# A nanobody against a DUF3298 domain-containing protein

Our target was a DUF3298 domain-containing protein from a Bacteroidales bacterium: MSYETVKNYVLDLSSGELMSEGDIFSAGYDLALRPILQNALLEANDVKSIQELEDLGFFGVDEIMPNKNFLITDKGITYTFNKGEYSAYQLQIPQVFIPYPAVRSLLRENSIVSKLFRQQ

We started from this nanobody: QVQLVESGGGLVQAGGSLRLSCAASGRTFLTYNMGWFRQAQGKEREFVATISADDDSTYYTNSVKGRFTISRDDATNTVYLQMNSLKPEDTAIYYCAARRFGPNRYSTLPSDYKYWGQGTQVTVSS

Let's begin with the site, numbering each chain sequentially. The binder's CDR1 lay against target Pro99, and CDR2 met target Thr73, Lys75 and Phe97. CDR3 reached from the target's strands around Gln95 across to its Glu43, Ala44 and Asp46. Every structure and outcome you will meet here was a model's prediction, with no experiment behind it.

## Trial 1: F101N and P103Y

In the binder's CDR3, Phe101 rested on target Thr78, Gln95, Val96 and Phe97, while Pro103 grazed Gln92, Ile93 and Gln95. Our calculations indicated that this pair strongly disfavored complex formation. No reliable pose emerged. Replacing an aromatic ring with a small polar amide may have removed an anchor, but we could not separate that from the tyrosine's effect.

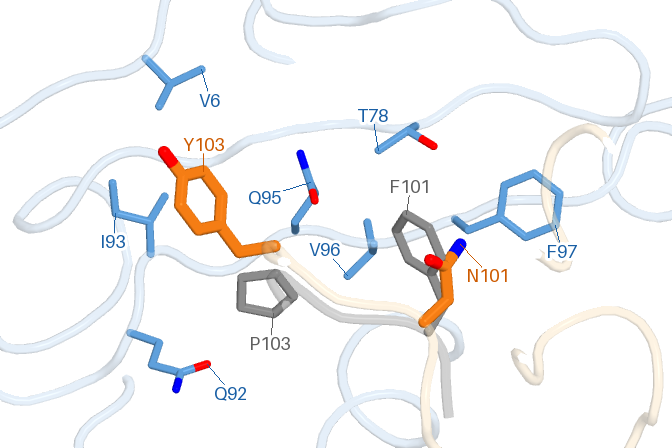
F101N and P103Y near target Thr78, Gln92, Gln95 and Phe97, with old side chains gray, new ones orange and target residues blue. Dashes in these pictures mark polar contacts in a single prediction; the description keeps to bonds found in a majority of the models.

## Trial 2: P103I

Here only binder Pro103 changed, the residue skimming target Gln92, Ile93 and Gln95. Note that predicted affinity improved, making this the current lead. Isoleucine packed against both glutamines, although binder Arg100 stopped packing on target Glu43. The branched hydrocarbon probably filled space that proline barely reached.

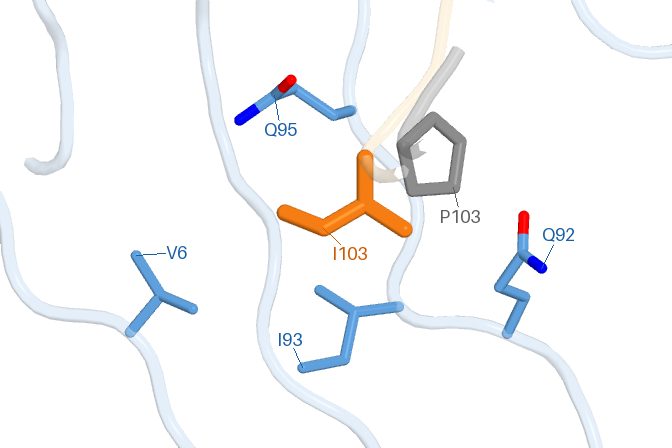
P103I beside target Val6, Gln92, Ile93 and Gln95.

## Trial 3: K114Y

Binder Lys114, in CDR3, lay against target Asp46 and formed a salt bridge with it. Versus the current lead, the tyrosine variant was predicted to be a much weaker binder. Tyr114 made no lasting contact with the target. A flexible, positive side chain presumably suited that carboxylate better than a neutral ring.

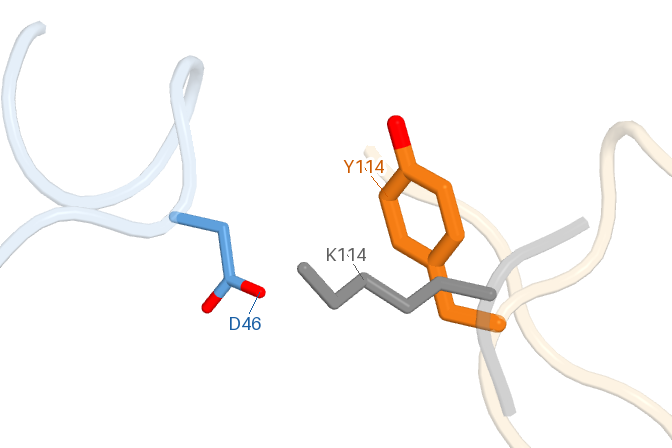
K114Y with target Asp46.

## Trial 4: D54I and R100S

In CDR2, binder Asp54 hydrogen-bonded through its backbone to target Thr73 and touched Phe97. Binder Arg100 bonded to the target's Glu43 backbone, leaned on Ala44 and paired with Asp46. Given both mutations, the model expected diminished binding.

Ile54 added packing on target Thr73 and a backbone bond with Lys75, while Ser100 hydrogen-bonded to target Ala44 and Asp46. But binder Ala53 lost its bond to Lys75, and neither Ser100 nor binder Lys114 formed a salt bridge with Asp46. Either mutation could have been responsible.

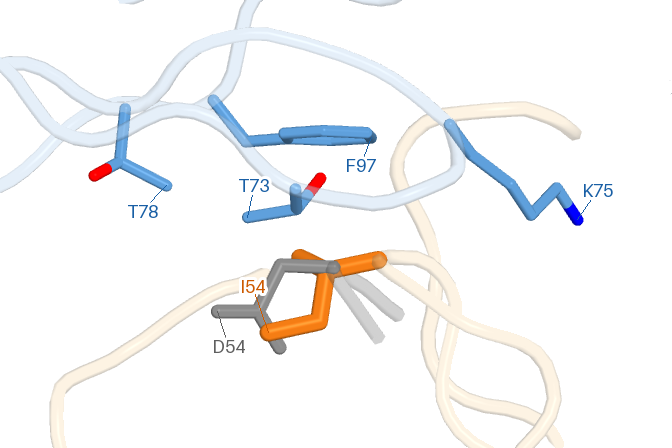
D54I among target Thr73, Lys75, Thr78 and Phe97.

## Trial 5: A53G and F101L

Binder Ala53, in CDR2, touched target Phe97 and made a backbone hydrogen bond to Lys75; binder Phe101 covered the neighboring strands. The calculations came out heavily against complex formation, and gave no trustworthy pose. Both replacements shed nonpolar surface near target Phe97, and glycine may also have loosened the loop.

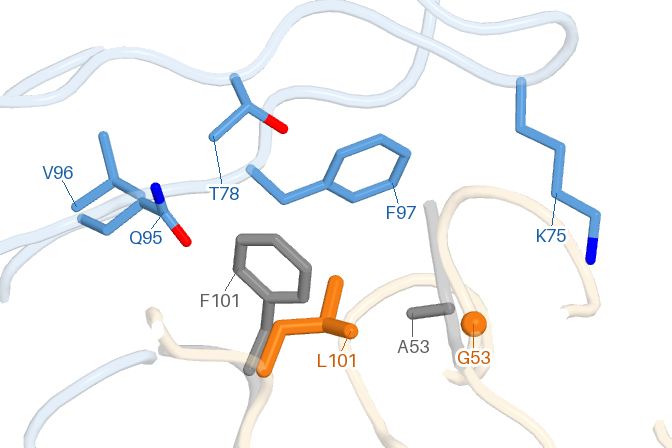
F101L and A53G near target Lys75, Thr78, Gln95, Val96 and Phe97.

## Trial 6: T31M

Now to CDR1, where binder Thr31 sat on target Pro99. This mutation weakened predicted affinity. Methionine kept that contact, and binder Leu30 reached target Pro101. Binder Arg100 gained packing on target Ala40 and Glu43 but lost its salt bridge to Asp46. Perhaps the longer methionine was awkward to accommodate alongside the arginine.

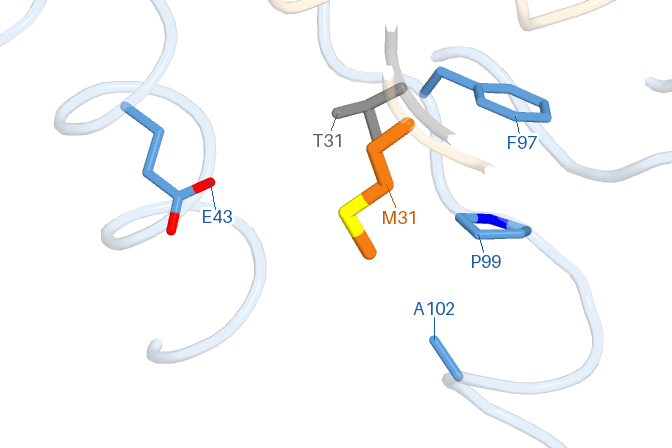
T31M near target Glu43, Phe97, Pro99 and Ala102.

## Trial 7: D54V

We returned to binder Asp54, which met target Thr73 and Phe97. Against the current lead, the valine variant was probably the weaker binder, by prediction. Like isoleucine, it gained packing on Thr73 and a backbone bond with target Lys75. Meanwhile binder Ala53 lost its bond to Lys75, and binder Asp55 moved from Thr73 to the target's Asp74. This suggested a less favorable seating of CDR2.

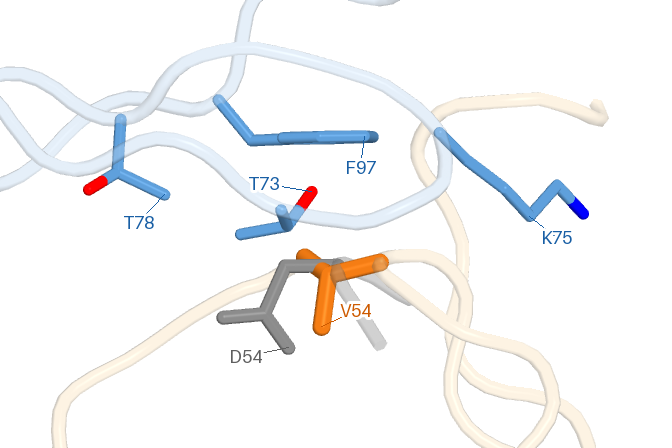
D54V among target Thr73, Lys75, Thr78 and Phe97.

## Trial 8: S52T

Binder Ser52, in CDR2, only brushed target Lys75. With threonine there, the model expected improved binding, and S52T joined P103I in the current lead. Thr52 hardly touched the target either, so the contacts did not explain the gain. The extra methyl might have steadied the loop.

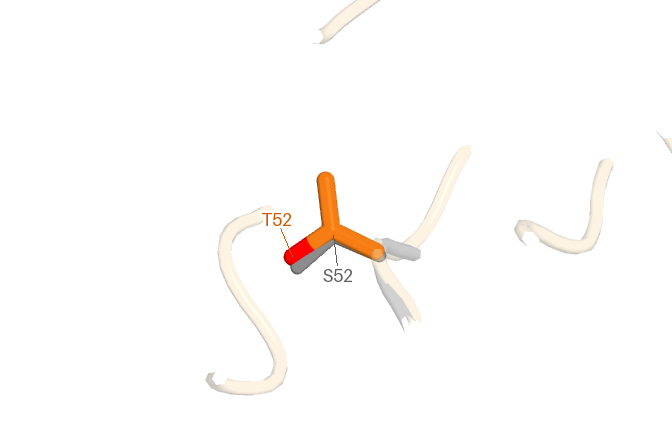
S52T, with no target residue close enough to be drawn.

## Trial 9: A53W and R100K

Binder Ala53 met target Lys75 and Phe97. In this lead, binder Arg100 bonded to the backbone of target Ala44 and lay against Ala44 and Asp46. Our calculations indicated that the pair greatly disfavored the complex, leaving no dependable pose. Tryptophan may have been too bulky for alanine's place, though lysine, which keeps arginine's charge but not its shape, could also have contributed.

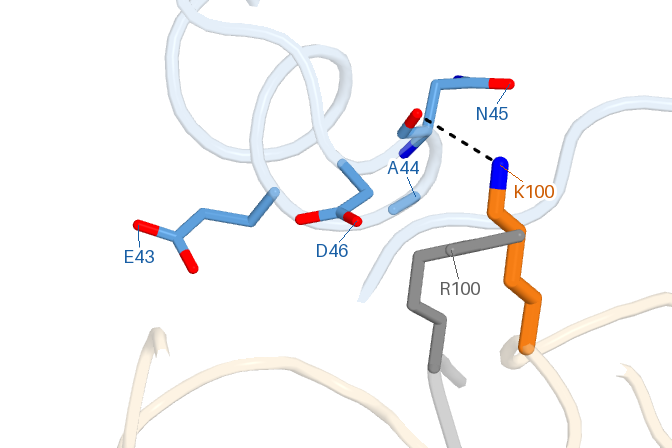
R100K near target Glu43, Ala44, Asn45 and Asp46.

## Trial 10: D54N and D56G

Binder Asp54 contacted target Thr73 and Phe97, and binder Asp56 formed a salt bridge with target Lys75. Note the outcome here: predicted affinity fell sharply. Asn54 kept aspartate's contacts, but Gly56 had no stable ones, and binder Ala53 again lost its bond to Lys75. Removing two negative charges near a lysine was plausibly costly, though we could not apportion the loss.

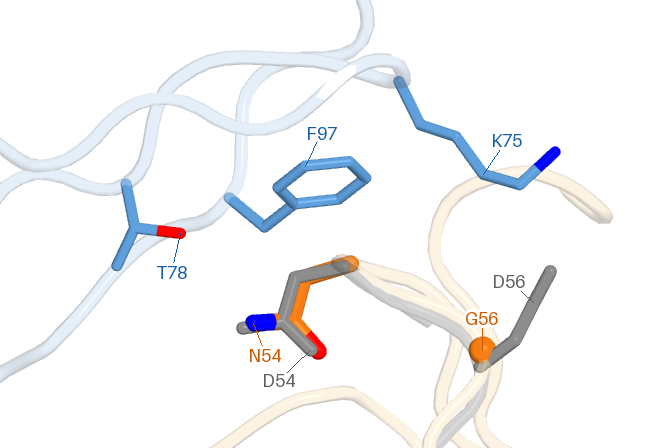
D54N and D56G near target Lys75, Thr78 and Phe97.

## Trial 11: R100Y

This time binder Arg100, lying on target Ala44 and Asp46, changed alone. The variant was predicted to bind more weakly than the current lead. Tyrosine packed on target Glu43, Ala44 and Val96 and bonded to the Phe97 backbone. However, binder Phe101 came off target Gln95, and binder Asp55 off Thr73. The ring may have won its contacts by displacing other parts of the interface.

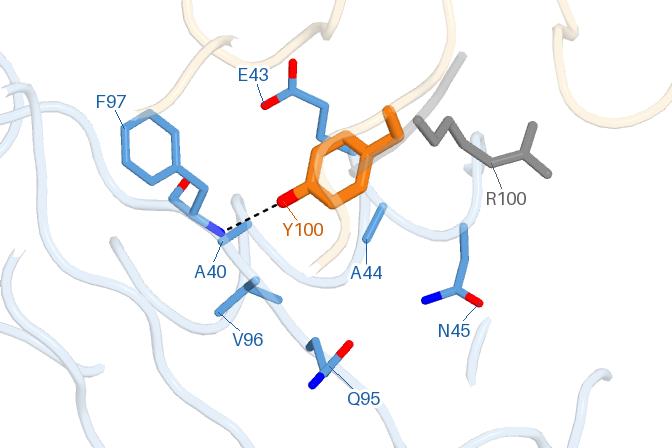
R100Y among target Glu43, Ala44, Val96 and Phe97.

## Trial 12: I103L

In the current lead, binder Ile103 rested on target Gln95. Given leucine instead, the model expected poorer binding. Leu103 kept Gln95 and added target Ile93, so lost contacts were not the explanation. Isoleucine branches closer to the backbone, and that shape may have suited the loop better.

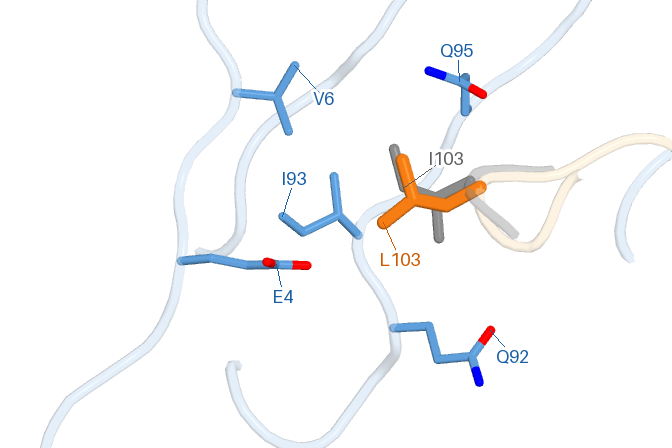
I103L near target Val6, Gln92, Ile93 and Gln95.

## Trial 13: T31M and R100G

Binder Thr31 still sat on target Pro99, and binder Arg100 on Ala44 and Asp46. Our calculations indicated that these mutations together favored complex formation, and both entered the current lead.

Met31 now spanned target Ala40, Glu43 and Pro99, while Gly100 made only glancing contact. Binder Tyr32 and Tyr115 gained hydrogen bonds to target Glu43 and Asp46 respectively, and binder Asp56 packed against Lys75. Recall that T31M alone had scored worse on an earlier lead. Removing arginine may have opened room for methionine, but R100G was never tried alone.

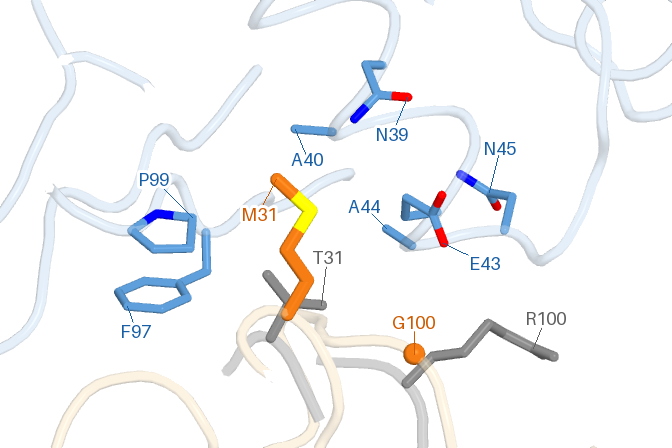
T31M and R100G near target Ala40, Glu43, Ala44 and Pro99.

## Trial 14: D54T

Binder Asp54 still held target Thr73 and Phe97. Threonine in its place greatly weakened predicted affinity. It made the same new contacts as valine, with the same losses at binder Ala53 and Asp55, and binder Tyr115 also stopped packing on target Asp46. Every replacement at 54 had coincided with losing Ala53's bond to target Lys75, suggesting that aspartate helped position the loop.

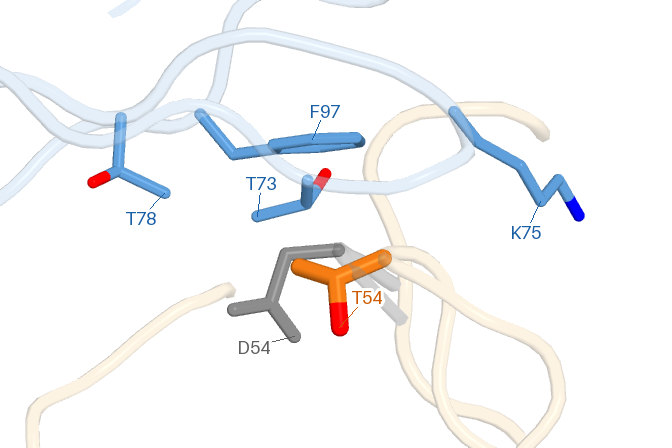
D54T among target Thr73, Lys75, Thr78 and Phe97.

## Trial 15: L30F

Binder Leu30, in CDR1, rested on target Pro99. Versus the current lead, the phenylalanine variant was predicted to be far weaker. The ring kept Pro99, but CDR2 rearranged: binder Asp54 gained contacts with target Thr73 and Lys75, while binder Asp55 and Asp56 lost their packing on them. The larger side chain may have shifted how the nanobody sat.

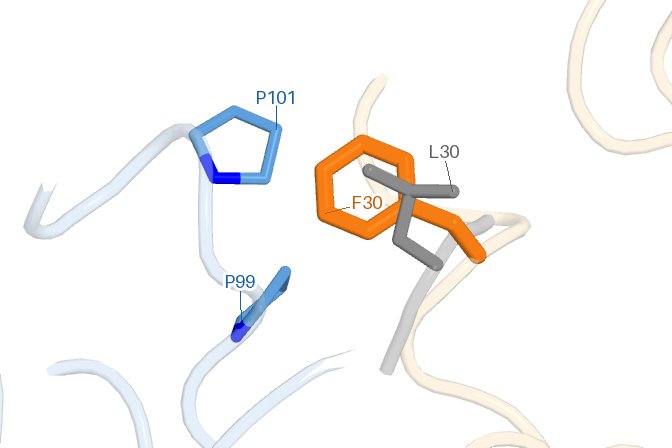
L30F beside target Pro99 and Pro101.

## Trial 16: Y32H

Binder Tyr32, also in CDR1, hydrogen-bonded to target Glu43. Given histidine, the model expected essentially unaltered binding, so the lead stayed. His32 packed on Glu43 and bonded to target Asp46. Binder Gly100 and Lys114 also gained bonds to Asp46, while binder Tyr115 lost its own. These exchanges apparently balanced out.

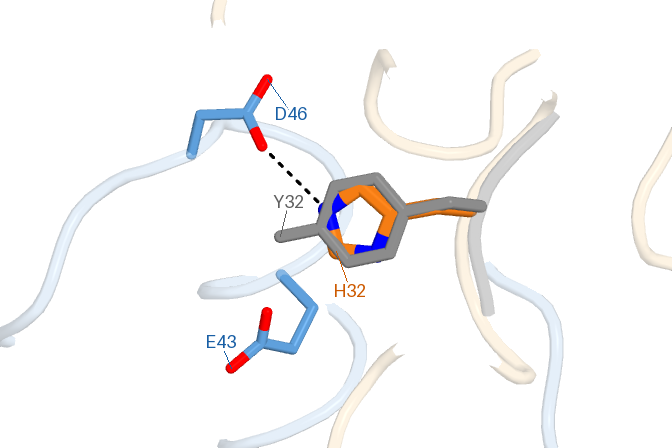
Y32H with target Glu43 and Asp46.

## What this target wanted

The best design carried T31M, S52T, R100G and P103I. It was predicted to bind far better than the starting nanobody, with a confidently modelled interface.

Here is its sequence: QVQLVESGGGLVQAGGSLRLSCAASGRTFLMYNMGWFRQAQGKEREFVATITADDDSTYYTNSVKGRFTISRDDATNTVYLQMNSLKPEDTAIYYCAARGFGINRYSTLPSDYKYWGQGTQVTVSS

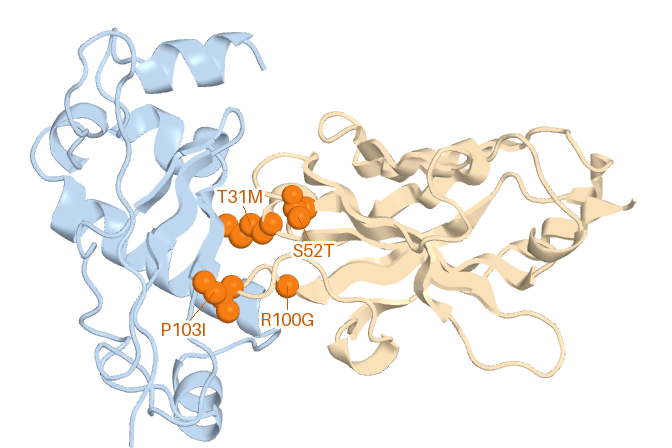
The whole final complex, with the target pale blue, the binder pale orange and side chains that differ from the start as orange spheres.

So what should you take away? Across the target's strands and Pro99, the predictions favored well-fitted nonpolar side chains on the binder: Ile103 rather than proline or leucine, and Leu30 rather than phenylalanine. Phe101 and Ala53 looked worth keeping, although they were only changed in pairs with other mutations.

Around target Thr73 and Lys75, the predictions favored an acidic CDR2 with Asp54 and Asp56, preceded by Thr52. Branched replacements at 54 were something to avoid.

Along the target's helix and Asp46, they favored binder Met31 paired with Gly100, a polar ring at 32, and Lys114 rather than tyrosine, with Tyr115 supplying a hydrogen bond. Tyrosine at 100 was disfavored despite its new contacts: in these models, added contacts were a poor bargain when they came with losses in the CDR2 arrangement.